An aspartate on one of the target's helices offers a nanobody both a negative charge and a backbone hydrogen-bonding partner. The target is an alpha/beta hydrolase family protein from Hyphomicrobiales. All structures and outcomes here are computed, and no binding measurement backs them.

Target sequence: MMGGRVASMIADEMLDAGKIAGLLCLGYPFHPPAKPTQLRTKHLAGLRTPTLIVQGTRDEFGTCDEVAGYELSDRIEILWLEDGDHDLKPRKSISGFSAADHLKTTAETVAAWAARLGA

Starting nanobody: QVQLVESGGGLVQAGGSLRLSCAASGSTISTYNMGWYRQAPGKQRDFLAVIRIDGRTSYADSVKGRFTISRDNAKNTAYLQMNSLKVEDTAVYYCAAINPTTERAAYWGQGTQVTVSS

Structure prediction before any mutation:
Amino acid sequence: MMGGRVASMIADEMLDAGKIAGLLCLGYPFHPPAKPTQLRTKHLAGLRTPTLIVQGTRDEFGTCDEVAGYELSDRIEILWLEDGDHDLKPRKSISGFSAADHLKTTAETVAAWAARLGA
Amino acid sequence: QVQLVESGGGLVQAGGSLRLSCAASGSTISTYNMGWYRQAPGKQRDFLAVIRIDGRTSYADSVKGRFTISRDNAKNTAYLQMNSLKVEDTAVYYCAAINPTTERAAYWGQGTQVTVSS
């Protein structure tokens, strides 16, 4: 949780120094749980580092309905995992997806995204 | 290619009701999820409600039970019924057409002011 937000705050500095080519976040903490108006996201609008966020659509730190309206850099791509919580775990009876299904989708998406980083 | 125009805002007393409309032109809303958001001065834009293509709805906790989103694809319009309004609901209200594949708002309206007085 804290790692993803902190990483995104220093990512452009690390990119400029040649230390990273991109940023992968598994469950980004856009706001504290139950406090959706306390956004911790101002730096994301100008982020230059290629970034993939893998997020559950029910994630209490930022649901897909909330995030759809955020001002985010075009360098940020989001993989939404249907019915996933902050641990990316779905409720199978509601969504029809298992955690293994989402893990597979995540792995395939990350591999394709990493291949596009070009460095 | 989709233009969205909100209407129905205005001044209302606390406890009152307003109905917002979001009329679309240029293309049909039938292929978009439709959402309502609001922004108070000096604050970031907050999610309120979404109605998906299949009619499922979701609401922010702060408005559940007070606000109802609906859509009428034949009229190319989405609505937000707001009841039991509070001073804290004072904001500019925006309608969005959300791409269901990317889950990102593709089009925004210009906003309509709602002011709730005590």

Residues are numbered sequentially along each chain, not by an antibody scheme. The aspartate is the target's D65. In the starting model it forms a salt bridge with the binder's R52 and lies against V50, both in CDR2. From the binder's framework, Y37 hydrogen-bonds to the D65 backbone, F47 covers D65 and E66, and Y37 and W108 meet the target's G69. Framework Q44 and D46 reach the target's L39 and T37. In CDR3, I98 and A105 meet the target's A68, R104 lies against L72, and E103 rests on C64 and W80.

Every edit is made to the binder, and each design is compared with the baseline, the best design up to that point.

What does E103->Y do in CDR3? Predicted affinity rises, and this design becomes the baseline. The tyrosine keeps the glutamate's contacts with the target's C64 and W80, adds T57 and hydrogen-bonds to E82. A ring with a hydrogen-bond donor probably suits this spot, beside a tryptophan and an acid, better than a negative charge does. The gain comes even though the binder's I98, R104 and A105 lose their hold on the target's A68 and L72.

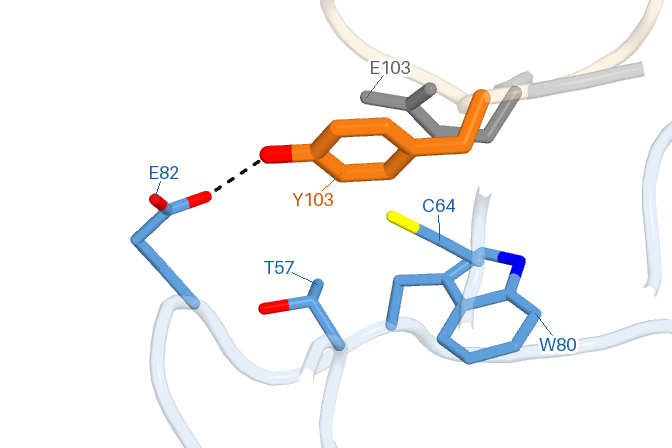
E103->Y beside the target's T57, C64, W80 and E82, with the old side chain gray, the new one orange and target residues blue. Here and below, any dashes link polar atoms that lie close in one sampled model; the description keeps to bonds found in a majority of the models.

How does A105->I, also in CDR3, compare? It ranks worse. The baseline's alanine only grazes the target's A68, whereas isoleucine sits firmly against it. The added contact does not explain the loss, though a branched side chain may be awkward to fit so near the helix.

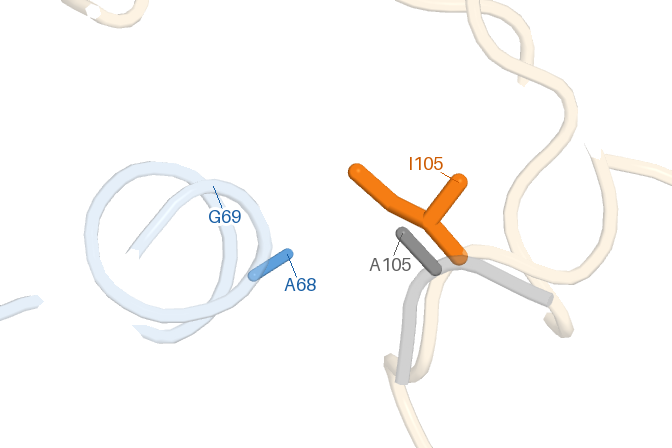
A105->I with the target's A68 and G69.

What follows from the CDR3 pair I98->L/Y103->D? Predicted affinity falls sharply, and the binder can no longer be placed reliably. I98 had only a marginal contact with the target's A68, while Y103 engaged T57, C64, W80 and E82. Aspartate removes the ring and would bring a negative charge near E82, which makes it the likelier cause, but the two edits are not separated.

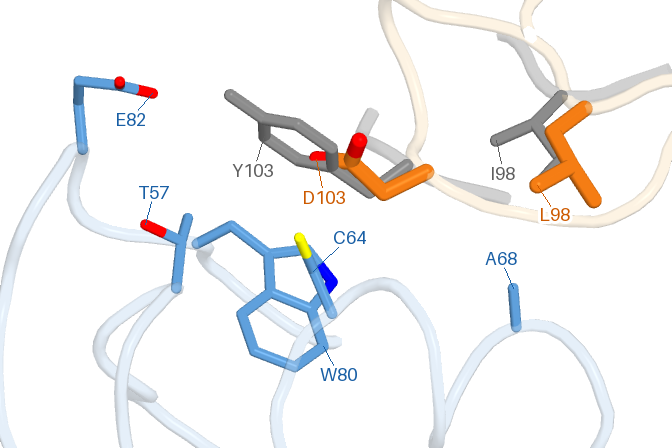
I98->L/Y103->D with the target's T57, C64, A68, W80 and E82.

Where does S58->N/A105->L, spanning CDR2 and CDR3, leave the design? It ranks far worse. Asparagine turns a faint contact with the target's D65 into a hydrogen bond, and leucine presses against A68. Meanwhile the binder's W108 loses contact with the target's G69. Two new contacts do not guarantee a better interface.

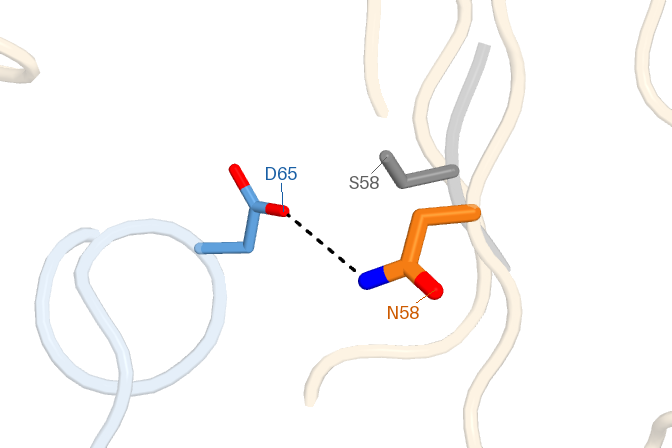
S58->N beside the target's D65.

And A105->L alone? Predicted affinity is lower than the baseline's, though by less than with the pair. Leucine again meets the target's A68 and W108 again leaves G69, so that loss can be traced to the leucine. Together with the isoleucine result, this suggests little room for bulk at 105. The comparison also implies that S58->N deepened the pair's loss despite its hydrogen bond.

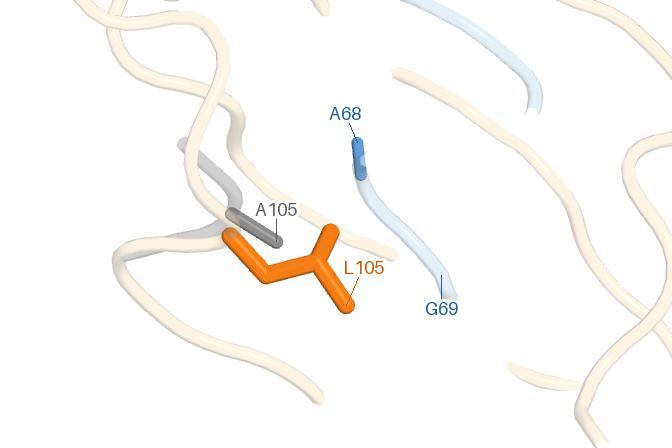
A105->L with the target's A68 and G69.

What happens with Y103->H/A105->K? Predicted affinity drops steeply, and no dependable binding arrangement emerges. Histidine replaces the tyrosine that bonded to the target's E82 with a smaller ring, while lysine puts a long, charged chain next to A68. The lysine fits the pattern of larger residues doing poorly at 105, but this design cannot apportion the blame.

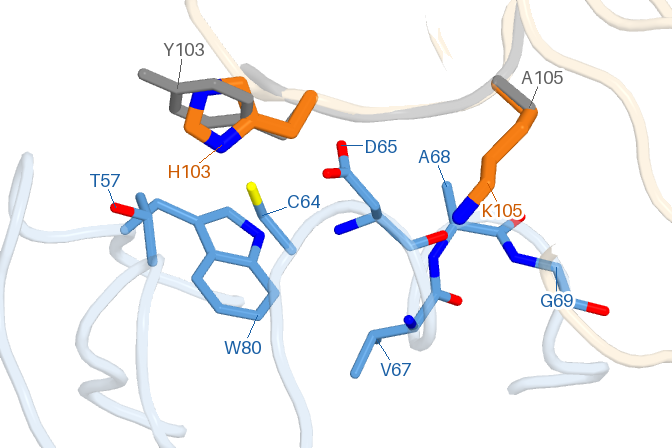
Y103->H/A105->K, laid onto the earlier design's pose, with target residues including T57, C64, D65, A68 and W80.

How does V50->K/Y103->V fare? It ranks far worse, and its position on the target is uncertain. Lysine might seem a natural partner for the target's D65, but it replaces a compact valine right beside that residue, which already pairs with the binder's R52. Valine at 103 has neither a ring to lay against W80 nor a donor for E82. Either edit could be responsible.

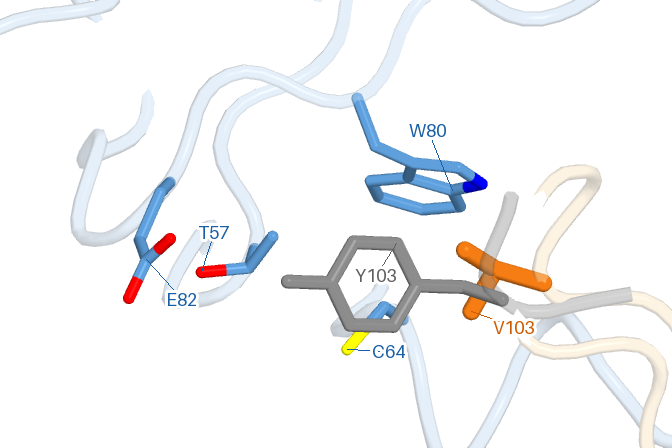
Y103->V with the target's T57, C64, W80 and E82.

What is the effect of T28->I/I53->L, in CDR1 and CDR2? Predicted affinity is essentially unchanged, so the baseline stays. Neither position makes a lasting contact with the target before or after editing. The binder's Y37 picks up a contact with the target's A68, with no evident benefit.

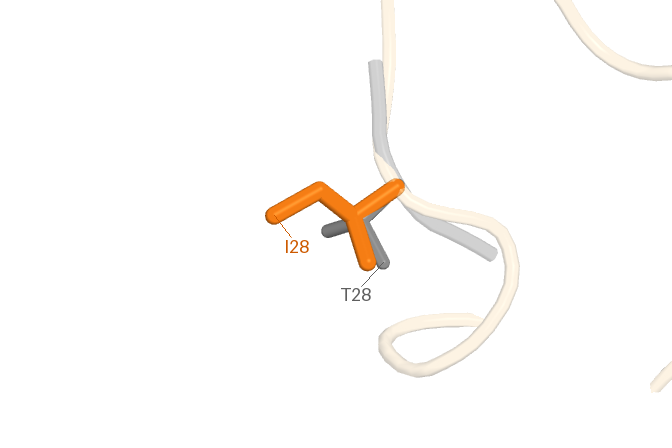
T28->I, with no target residue near enough to be drawn.

What comes of R56->S/Y103->H, in CDR2 and CDR3? Predicted affinity is higher, and both edits pass into the new baseline. Histidine keeps the contacts with the target's T57, C64 and W80 and the hydrogen bond to E82, and now also lies against E82. The smaller ring may nestle closer to that acid. Position 56 has no consistent target contact as either arginine or serine, but an indirect effect is possible, so neither edit earns sole credit. Histidine is evidently acceptable at 103, which points further toward the lysine in Y103->H/A105->K.

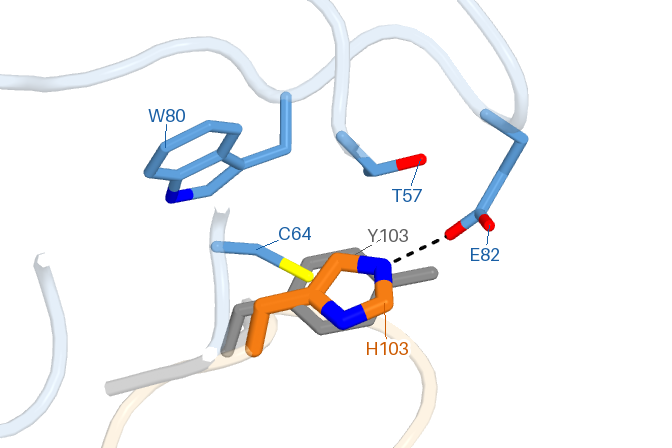
Y103->H with the target's T57, C64, W80 and E82.

How does the new baseline respond to R52->Q/A105->S? Predicted affinity falls a long way. The neutral glutamine gives up the salt bridge to the target's D65 and finds no stable contact in its place. Serine gains a hydrogen bond to the backbone of the target's A68. The missing charge pair is the more plausible cause, although the serine is not tested alone.

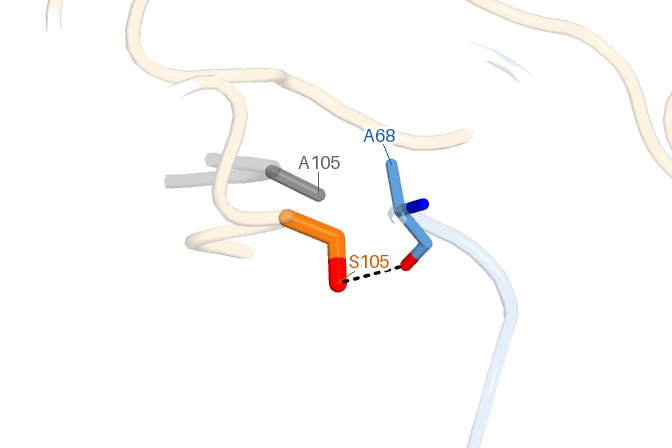
A105->S beside the target's A68.

What about P100->S/T101->V in CDR3? The design ranks far worse. Both original residues brushed the target's E82. Now serine sits clear of the target, the valine's backbone hydrogen-bonds to the target's T105, and the binder's H103 no longer lies against E82. Replacing proline may loosen the loop that positions H103, but the valine could contribute too.

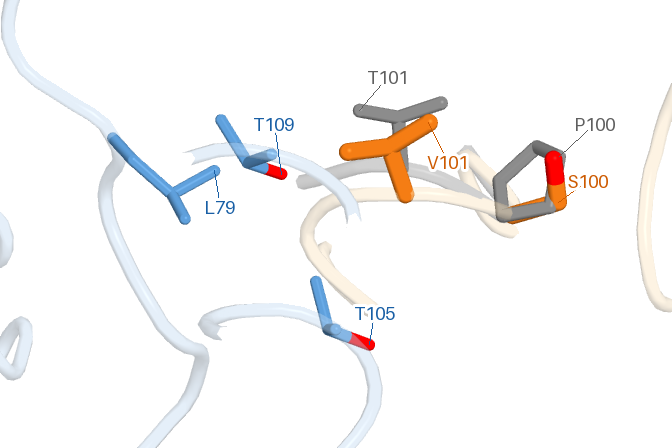
P100->S/T101->V, with the old binder laid onto the new pose, near the target's L79, T105 and T109.

What does V50->Y do in CDR2? Predicted affinity is much lower, and the modelling yields no trustworthy complex. Valine fitted against the target's D65, a residue also surrounded by the binder's Y37, F47 and R52. A large aromatic ring probably overcrowds this space.

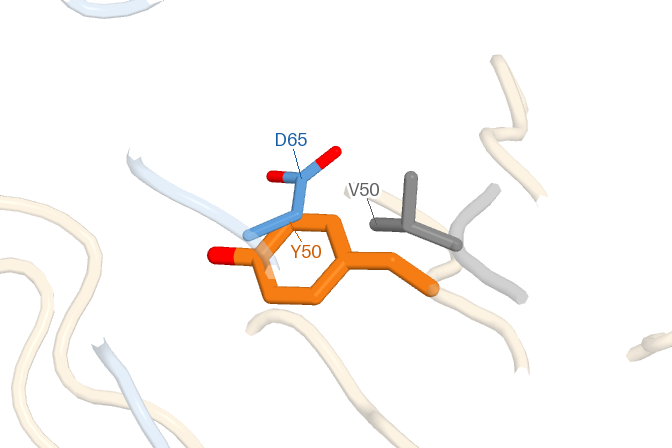
V50->Y beside the target's D65.

How does the CDR3 pair T101->L/T102->M compare? It ranks far worse. Leucine loses the threonine's light touch on the target's E82, and methionine merely skims W80, as its predecessor did. The binder's I98 and A105 regain contacts with the target's A68, but H103 loses T57 and both of its interactions with E82. The loop appears to shift toward the helix at the histidine's expense.

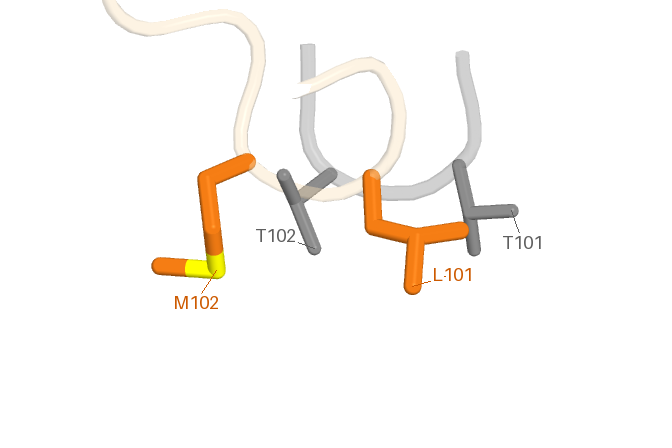
T101->L/T102->M, with no target residue near enough to be drawn.

What happens with R52->H by itself? Predicted affinity falls heavily. Histidine still hydrogen-bonds to the target's D65, but the salt bridge is gone, and the binder's H103 no longer rests against E82. Histidine is shorter than arginine and mostly uncharged. As with the glutamine design, the inference is that position 52 needs arginine's reach and charge.

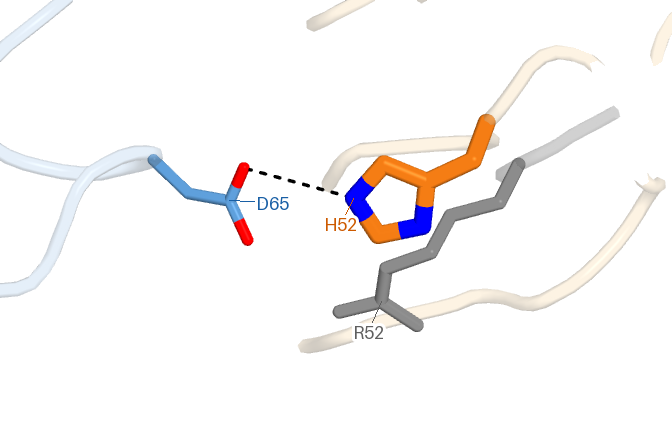
R52->H beside the target's D65.

Where does V50->G/T102->A land? It ranks far below the baseline. Glycine has no side chain to put against the target's D65, while the alanine's backbone gains a hydrogen bond to W80. The binder's S58 bonds to D65, and I98 and A105 return to A68, but H103 loses both interactions with E82. A gap at 50 may let the interface slip, although either edit could drive the rearrangement.

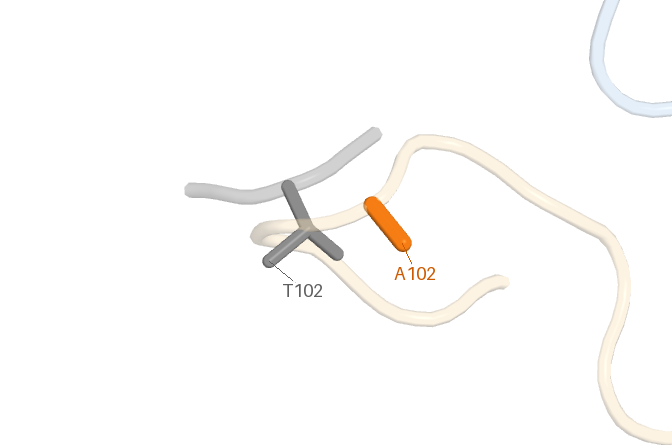
T102->A, with no target residue near enough to be drawn.

And V50->I? Predicted affinity holds about level, and the baseline is kept. Isoleucine lies against the target's D65 just as valine does. Both are branched and nonpolar, and the extra carbon seems to fit without adding anything useful.

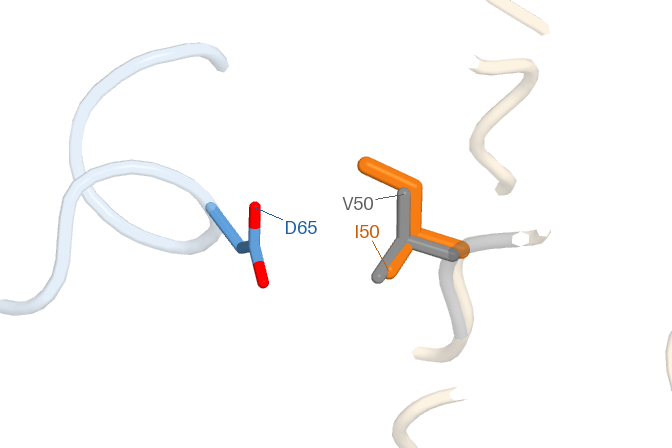
V50->I beside the target's D65.

What does T102->N do in CDR3? It ranks about the same, and the edit is not carried forward. Asparagine, like threonine, has only a glancing contact with the target's W80, so trading one small polar residue for another changes little.

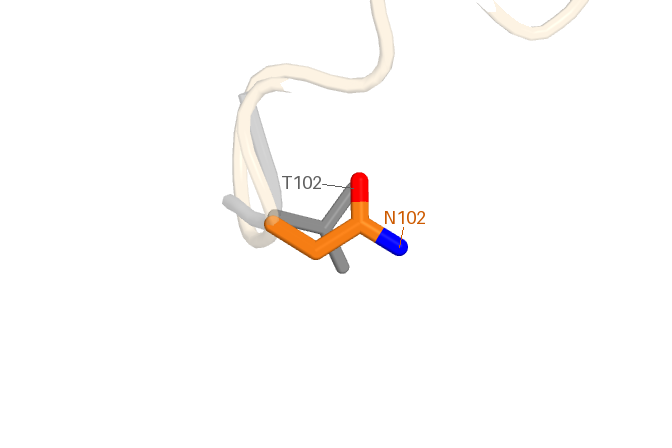
T102->N, with no target residue near enough to be drawn.

The best design overall is the one produced by R56->S/Y103->H. It differs from the start by R56->S/E103->H, ranks far better, and has a confidently predicted interface.

Its sequence: QVQLVESGGGLVQAGGSLRLSCAASGSTISTYNMGWYRQAPGKQRDFLAVIRIDGSTSYADSVKGRFTISRDNAKNTAYLQMNSLKVEDTAVYYCAAINPTTHRAAYWGQGTQVTVSS

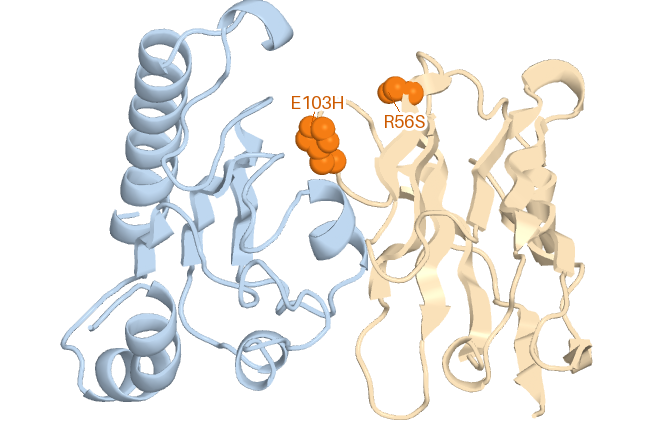
The whole final complex, with the target pale blue, the binder pale orange and the side chains that differ from the start as orange spheres.

The predictions favor a binder that holds two patches of this target. At the target's D65, they favor arginine at binder position 52 for the salt bridge, with valine or isoleucine at 50. The framework supports this patch, with Y37 bonding to the D65 backbone and F47 covering D65 and E66, while Y37, R45 and W108 meet G69 and Q44 reaches L39. At the patch formed by the target's T57, C64, W80 and E82, they favor a ring that can donate a hydrogen bond at 103. Tyrosine serves, and histidine, alongside S56, appears in the best design.

The predictions argue against bulk at binder position 105, where alanine does best, against a large side chain at 50, and against losing the charge at 52. Paired edits also caution against glycine or lysine at 50, aspartate or valine at 103, and changes at 100 to 102 that draw H103 away from the target's E82. Extra contacts with the target's A68 or new hydrogen bonds elsewhere never make up for weakening either patch in these designs.